Target, bacterial holo-[acyl-carrier-protein] synthase: MIGIDIVNNKRIERAINKYKSKFLEKIYTKSEIEYCLSKKSYIECLSARFAAKEACIKAIYQHCFIKLKMKQIEIIGKKDEGVTVKIYSKDLDLSSLEIMVSISHEKDCSVAIALITKNN

Starting design, a minibinder of 79 residues: SMSLVDQADLVLAKAKNALQLKGVVDEVAGLALDEDDLFLVRILLGNRLGDFNDKDTPETFKQIQKSVRRRGKVIAANN

Folding the sequences together gives this model.
């Protein structure tokens, strides 16, 4: 199953400016917040992770009809070195799934693709 | 705070399952949410639905996607 998402980086910036920690805490793990806010390009960092989480939610939902929350998906690593996905769910059997994510972004937008395959 | 998003979040908290969440989506859509409010409210709706993951989740998820999409078009047309 494949999920894709694209997000406008300025929409993320506006949401952060308007809602501050309320926005961040509903979407990101503490580790993601700490990592991204330490960077000069923190808006791009958060936007890329937002797109990745949305792509994963879509792909997992299409695969098994389980709706994950944004914070149940943690994006780990850097864009240029690849990212890994950690999922926190009691409803999803993770031992049978392989989840891969690819991220790209530019000044204005971030895009992510999630691919889910069964392991045997 | 007494923001529209906070009001939306309180309305969403009333639901105890995916079917009840479907019933309150129209109440949330009736708030005068701007584009940035709708962005966050869509996330809150999705997260609330993820709290349940019951037999009604698939239909409710489809209705949430439709409601947000239609609301976004109305706001864009009014700009």
């Amino acid at each position: 199953m494949i999920g894709i998402d694209i997000v406008n980086n300025k929409r993320i910036e506006r949401a952060i400016n308007k809602y501050k920690s309320k926005f961040l805490e509903k979407i990101y793990t503490k580790s993601e917040i700490e990592y991204c806010l330490s960077k000069k390009s923190y808006i791009e960092c958060l936007s890329a992770r937002f797109a990745a989480k949305e792509a994963c939610i879509k792909a997992i939902y299409q695969h098994c009809f389980i709706k994950l929350k944004m914070k149940q998906i943690e994006i780990i690593g850097k864009k240029d070195e690849g990212v890994t996905v950690k999922i926190y769910s009691k409803d999803l059997d993770l031992s049978s799934l392989e989840i891969m994510v690819s991220i790209s972004h530019e000044k204005d937008c971030s895009v992510a693709i999630a691919l889910i395959t069964k392991n045997n | 705070s007494m923001s529209l998003v906070d009001q939306a979040d309180l309305v969403l908290a009333k639901a105890k399952n995916a079917l009840q969440l479907k019933g309150v989506v129209d109440e949330v859509a009736g708030l005068a949410l701007d584009e940035d409010d709708l962005f966050l409210v869509r996330i809150l709706l999705g997260n609330r639905l993820g709290d349940f993951n019951d037999k009604d989740t698939p239909e409710t998820f489809k209705q949430i996607q439709k409601s947000v999409r239609r609301r976004g078009k109305v706001i864009a047309a009014n700009n």

The target site is largely helical. It combines a nonpolar patch (I12, A15, Y19, F23, I27 and F50) with many positive side chains (R11, R14, K18, K22 and K26), the acidic E54, and a loop bearing I66, K67 and K69. The binder meets it mainly through helix 3, with help from helices 1 and 4 and nearby loops. All structures here are predictions, and every effect on binding is computed from them, not measured.

## Round 1: position 47

What does N to W at position 47, in the binder's helix 3, do?

It comes out far behind the starting design in the prediction. The asparagine hydrogen-bonds to the backbone of target K26 and M70 and rests against K69. With tryptophan, the binder adopts a different pose, and the ring lies against target Y19, K22, F23 and K26. It is probably too bulky for the original spot.

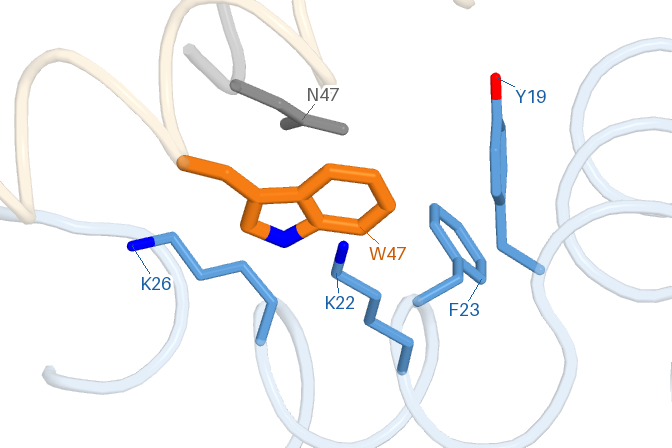
N to W at position 47 by target Y19, K22, F23 and K26, with the old binder laid onto the new pose (old side chain gray, new orange, target residues blue). Dashes in these pictures mark polar contacts in a single prediction; the text follows the consensus of the predictions, so the two can differ.

## Round 2: position 47

And N to D at the same position?

The prediction puts it level with the start. Aspartate, nearly the same shape as asparagine, keeps the hydrogen bond to target M70 and trades the one to K26 for a salt bridge. The start remains the working design.

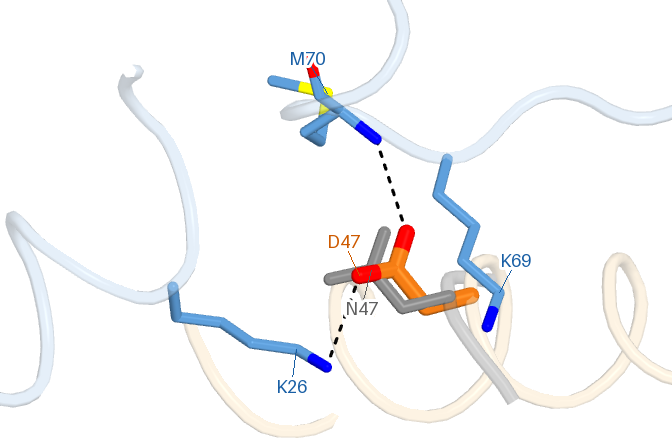
N to D at position 47, with target K26, K69 and M70.

## Round 3: position 40

How does L to Y at position 40, in helix 3, fare?

This mutation comes out ahead in the prediction and enters the working design. Leucine touches only target Y19, whereas tyrosine also reaches F23 and K26 and hydrogen-bonds to the backbone of K22 and F23. Binder D36 gains a backbone hydrogen bond to target Y19, and binder I43 meets target F23. A ring tipped with a hydroxyl seems to suit a spot offering both nonpolar surface and accessible backbone.

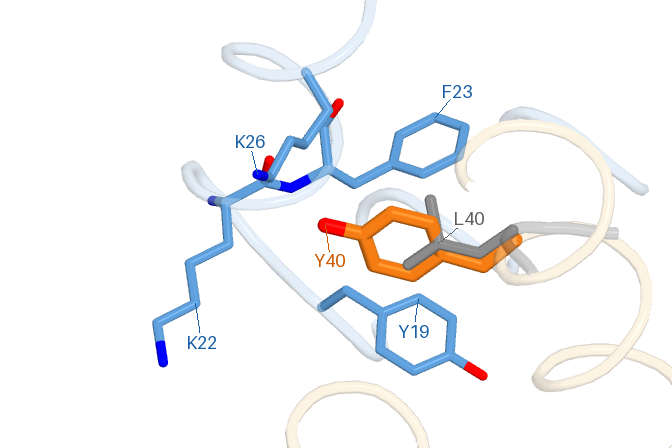
L to Y at position 40, with target Y19, K22, F23 and K26.

## Round 4: position 47

What about N to I at position 47?

It roughly ties with the working design in the prediction and is not kept. Isoleucine leans on target K26 but cannot make asparagine's hydrogen bonds. Binder Y40 also loses its hydrogen bonds, and binder D9 its salt bridge to target K26. The contacts do not explain why these losses cost so little.

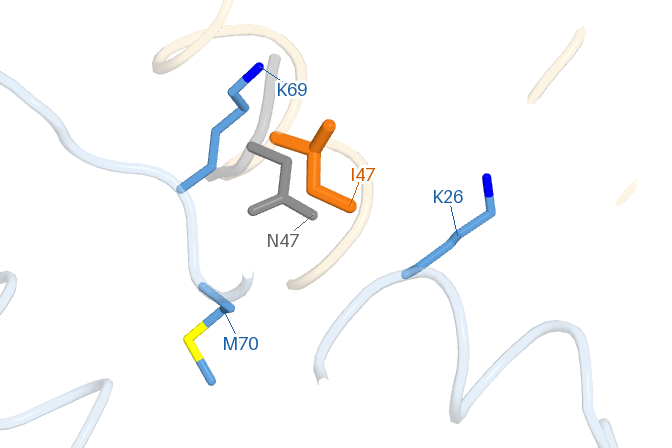
N to I at position 47, with target K26, K69 and M70.

## Round 5: positions 39, 44 and 61

What follows from F to I at position 39 and L to A at position 44, in helix 3, plus F to Q at position 61, in helix 4?

Together they come out behind in the prediction. Binder F39 touches target R11, I12, A15, F23 and F50, while isoleucine reaches only F50. Alanine still meets target K26, but glutamine just grazes Y61, where phenylalanine lay against Y61 and K67. Lost aromatic packing is a plausible cause, though the mutations are not separated here.

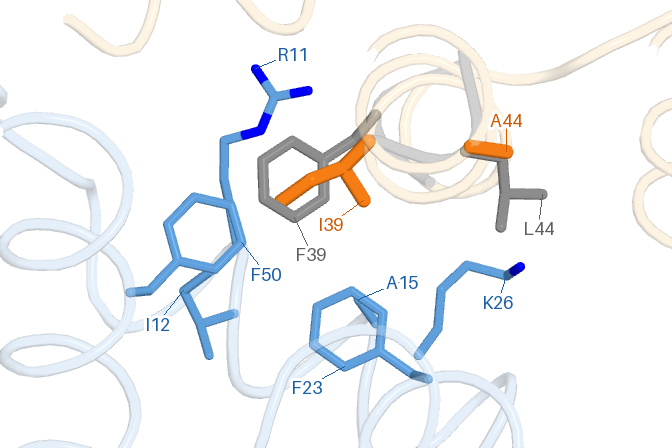
F to I at position 39 and L to A at position 44, with target R11, I12, A15, F23, K26 and F50.

## Round 6: position 53

How does the binder take N to R at position 53, in a loop?

The variant falls behind in the prediction. Asparagine sits against target I66 and K67 and hydrogen-bonds to the K67 backbone. Arginine keeps I66 and reaches L92 but gives up K67, as does binder F61. A long, positive side chain may fit poorly beside that lysine.

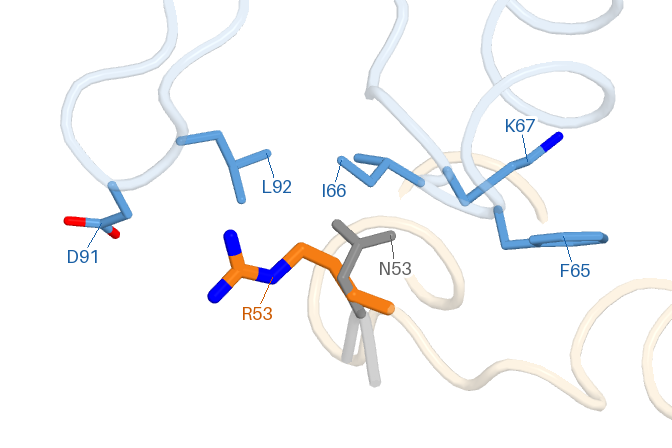
N to R at position 53, with target I66, K67 and L92.

## Round 7: position 51

Does D to S at position 51, in helix 3, change anything?

The prediction is about even, so aspartate stays. Its salt bridge with target K69 gives way to a glancing touch from serine, which suggests that this charge pair is dispensable.

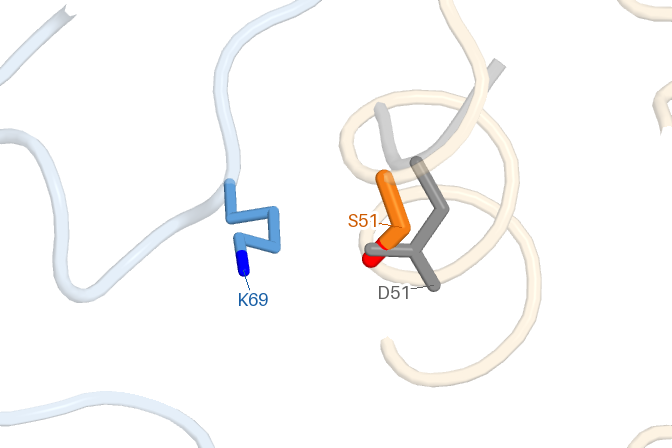
D to S at position 51, with target K69.

## Round 8: position 50

What happens with G to Y at position 50, in helix 3?

The design drops far behind in the prediction. Glycine only brushes target K67 and K69. Tyrosine presses against both, along with L68 and Q72, and hydrogen-bonds to Q72. However, binder N47 loses its bonds to the target backbone, and binder E35 its salt bridge to target R11. The ring may win its new contacts by displacing the helix.

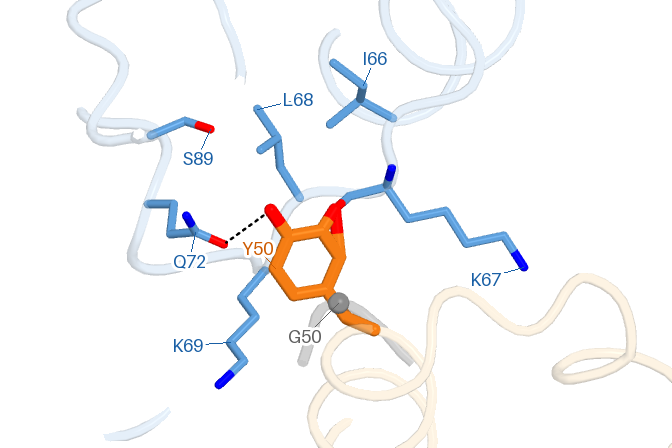
G to Y at position 50, with target K67, L68, K69 and Q72.

## Round 9: positions 35, 36 and 39

What if helix 3 takes E to Y at position 35, D to Y at position 36 and F to Y at position 39?

The set comes out behind in the prediction. The two acids' salt bridges to target R11 and R14 disappear. Binder Y35 finds no lasting partner, although Y36 touches both arginines and hydrogen-bonds to R14. Binder Y39 keeps target R11, I12 and F50 but loses A15 and F23. The missing charges, the hydroxyl in a nonpolar patch, or both could be responsible.

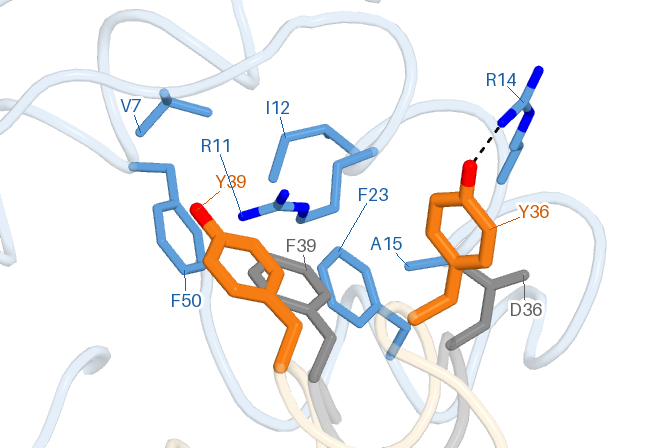
F to Y at position 39 and D to Y at position 36, with target R11, I12, R14, A15, F23 and F50.

## Round 10: position 61

Where does F to L at position 61 leave the design?

It comes out neither ahead nor behind in the prediction, and the working design is unchanged. Leucine keeps the contact with target Y61 and drops the one with K67, so a smaller nonpolar side chain appears sufficient.

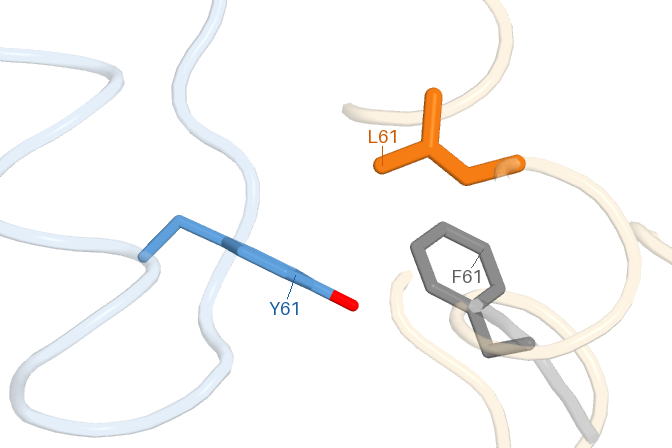
F to L at position 61 by target Y61, with the old binder laid onto the new pose.

## Round 11: position 53

How about N to V at position 53?

Valine comes out behind in the prediction. It touches target I66 but loses K67, including the backbone hydrogen bond. Arginine loses the same contacts despite very different chemistry, which points to asparagine's hold on K67 as the useful feature.

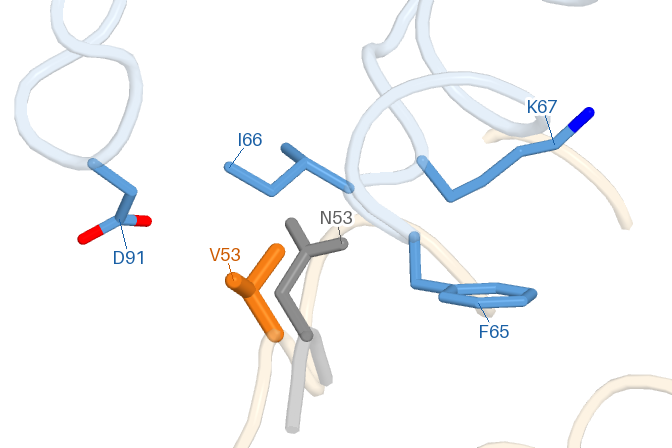
N to V at position 53, with target F65, I66, K67 and D91.

## Round 12: positions 35, 36 and 50

What comes of E to D at position 35, D to S at position 36 and G to D at position 50?

The combination lands far behind in the prediction. In the working design, E35 and D36 pair with target R11 and R14, and G50 skims the target loop. The variant cannot be placed reliably on the target, so no new contacts show which mutation matters.

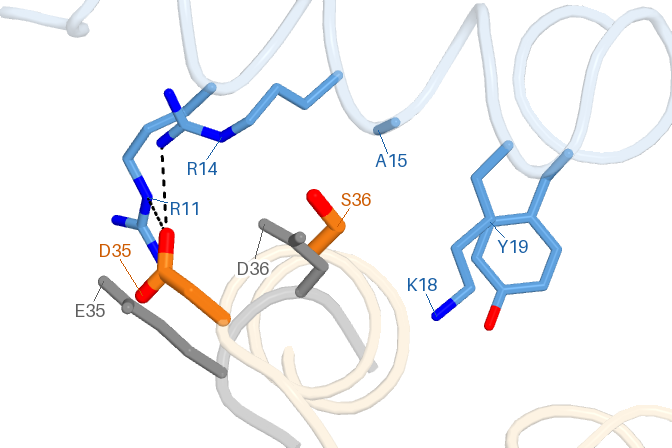
D to S at position 36 and E to D at position 35, with target R11, R14, K18 and Y19.

## Round 13: position 36

What does D to W at position 36 do alone?

It too comes out far behind in the prediction, with no trustworthy pose. Aspartate makes a salt bridge to target R14 and a backbone hydrogen bond to Y19. A large, uncharged ring presumably suits this positive stretch poorly.

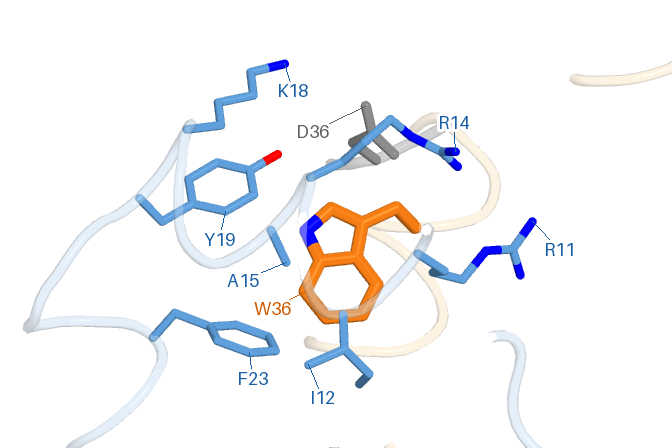
D to W at position 36 by target R11, R14, K18 and Y19, with the variant laid onto the earlier design's pose.

## Round 14: position 36

And D to P at position 36?

The prediction places proline behind. It still touches target R14, but the salt bridge is gone, as are the backbone hydrogen bonds from binder positions 36 and 37 to target Y19. Proline lacks both a charge and a backbone NH, and a new bridge from binder E35 to target R14 apparently cannot compensate.

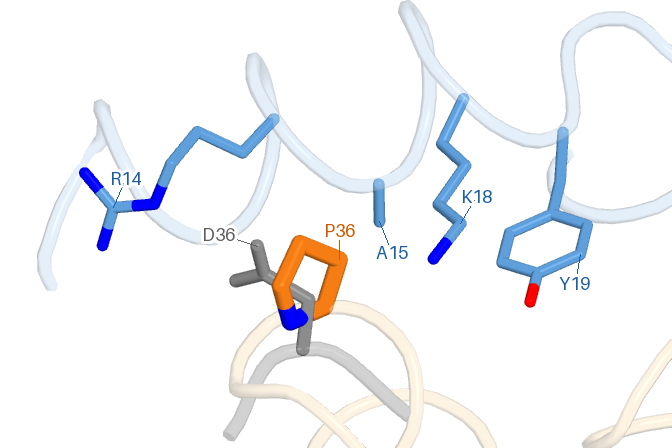
D to P at position 36, with target R14, A15, K18 and Y19.

## Round 15: position 39

How does F to I at position 39 fare by itself?

It comes out behind in the prediction. As in round 5, isoleucine keeps target F50 and loses R11, I12, A15 and F23. Binder D36, D37 and Y40 also lose backbone hydrogen bonds with the target. Phenylalanine's broad ring seems to fill the patch in a way that a shorter, branched side chain cannot.

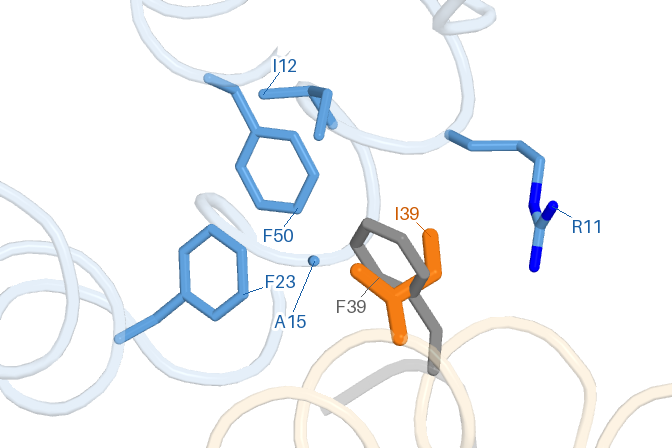
F to I at position 39, with target R11, I12, A15, F23 and F50.

## Round 16: position 51

What is the effect of D to L at position 51?

Leucine puts the design behind in the prediction. It lies against target K69 without the salt bridge, while binder N47 loses its bond to target K26 and binder N53 its packing against target I66 and K67. Since serine drops the charge with little effect, the likelier cause is a larger, nonpolar side chain disturbing its neighbors.

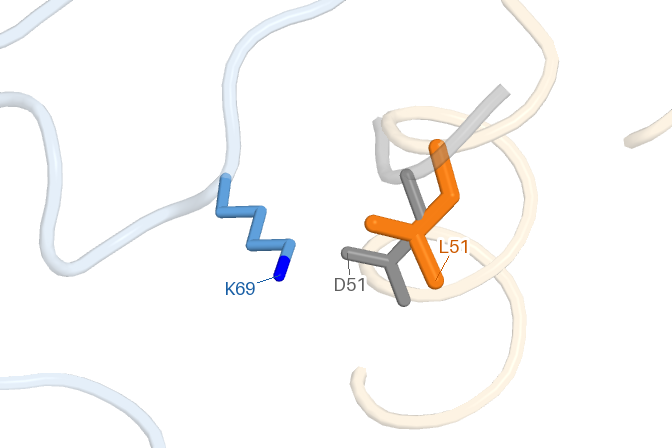
D to L at position 51, with target K69.

## Round 17: positions 43, 47 and 53

What about I to H at position 43, in helix 3, with N to W at position 47 and N to S at position 53?

These come out far behind in the prediction. Histidine keeps target I27 and F50, exchanges F23 for M70 and hydrogen-bonds to E54. Tryptophan meets target K26, K69 and K71, serine scarcely reaches I66, and both asparagines' bonds to the target backbone vanish. Round 1 makes tryptophan a suspect, but each mutation's share is unknown.

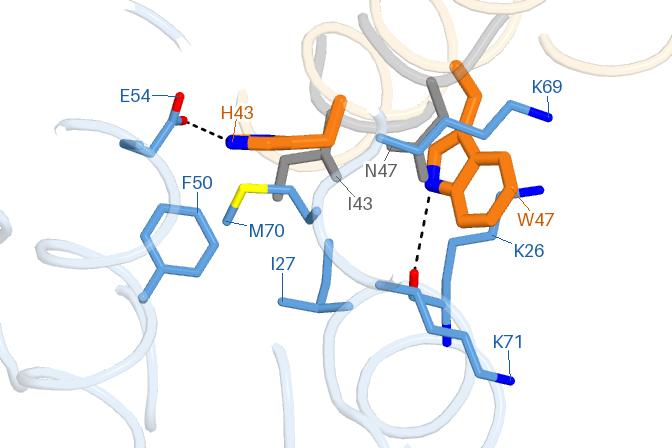
I to H at position 43 and N to W at position 47, with target K26, I27, F50, E54, K69, M70 and K71.

## Round 18: position 40

How does Y to K at position 40 compare?

Lysine comes out far behind in the prediction. It retains only target Y19, losing tyrosine's contacts with K22, F23 and K26. Binder D6 and D9 also lose their salt bridges to target K22 and K26. Removing the ring and adding positive charge near these lysines probably both contribute.

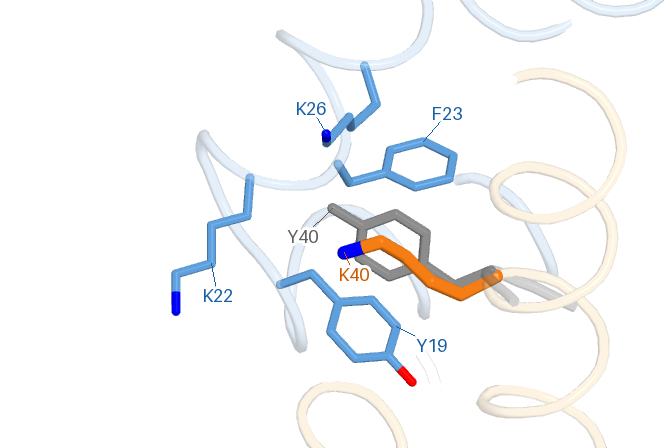
Y to K at position 40, with target Y19, K22, F23 and K26.

## Round 19: positions 46, 61 and 63

What results from G to E at position 46, in helix 3, with F to L at position 61 and Q to Y at position 63, in helix 4?

The variant comes out far ahead in the prediction and becomes the working design. Where glycine hardly meets target K67, glutamate lies against it and forms a salt bridge, despite sitting near the target's negative E54. Binder D36 and R42 gain bridges to target R11 and E54 respectively. Leucine keeps target Y61 and changes little alone in round 10, while position 63 has no stable contact before or after. That makes E46 a plausible contributor, but no variant isolates it.

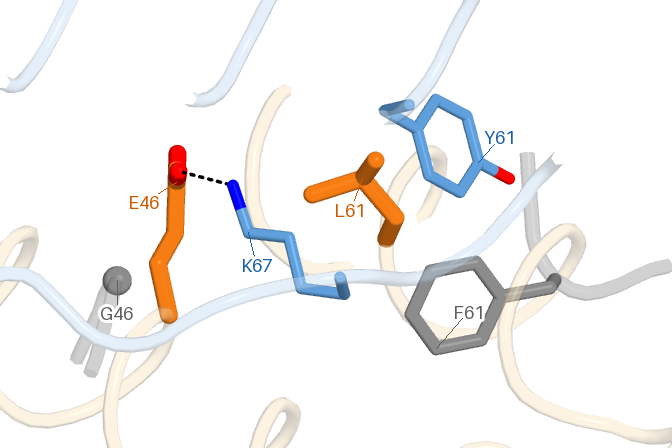
F to L at position 61 and G to E at position 46 by target Y61 and K67, with the old binder laid onto the new pose.

## The resulting design

The best design carries Y40 from round 3 and E46, L61 and Y63 from round 19. It comes out far ahead of the start in the prediction, with a confidently modelled interface.

Its sequence: SMSLVDQADLVLAKAKNALQLKGVVDEVAGLALDEDDLFYVRILLENRLGDFNDKDTPETLKYIQKSVRRRGKVIAANN

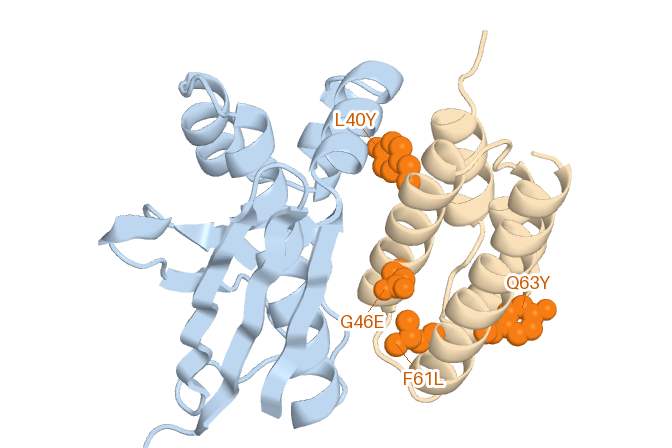
The whole final complex, with the target pale blue, the binder pale orange and side chains that differ from the start as orange spheres.

## What does this target want from a binder?

The predictions favor a helix with an aromatic center: phenylalanine at binder position 39 for the nonpolar patch, and tyrosine at 40 for both packing and hydrogen bonds, with I43 alongside. They favor acids facing the target's positive charges, most clearly D36 by target R11 and R14, and possibly E46 by target K67. Asparagine is preferred at binder position 53, where it reaches the target loop's backbone.

Other binder positions allow more choice: N, D or I at 47, D or S at 51, and F or L at 61. The predictions argue against tryptophan at 36 or 47, proline at 36, isoleucine at 39, lysine at 40, leucine at 51, and tyrosine in place of glycine at 50, even though that ring adds contacts of its own.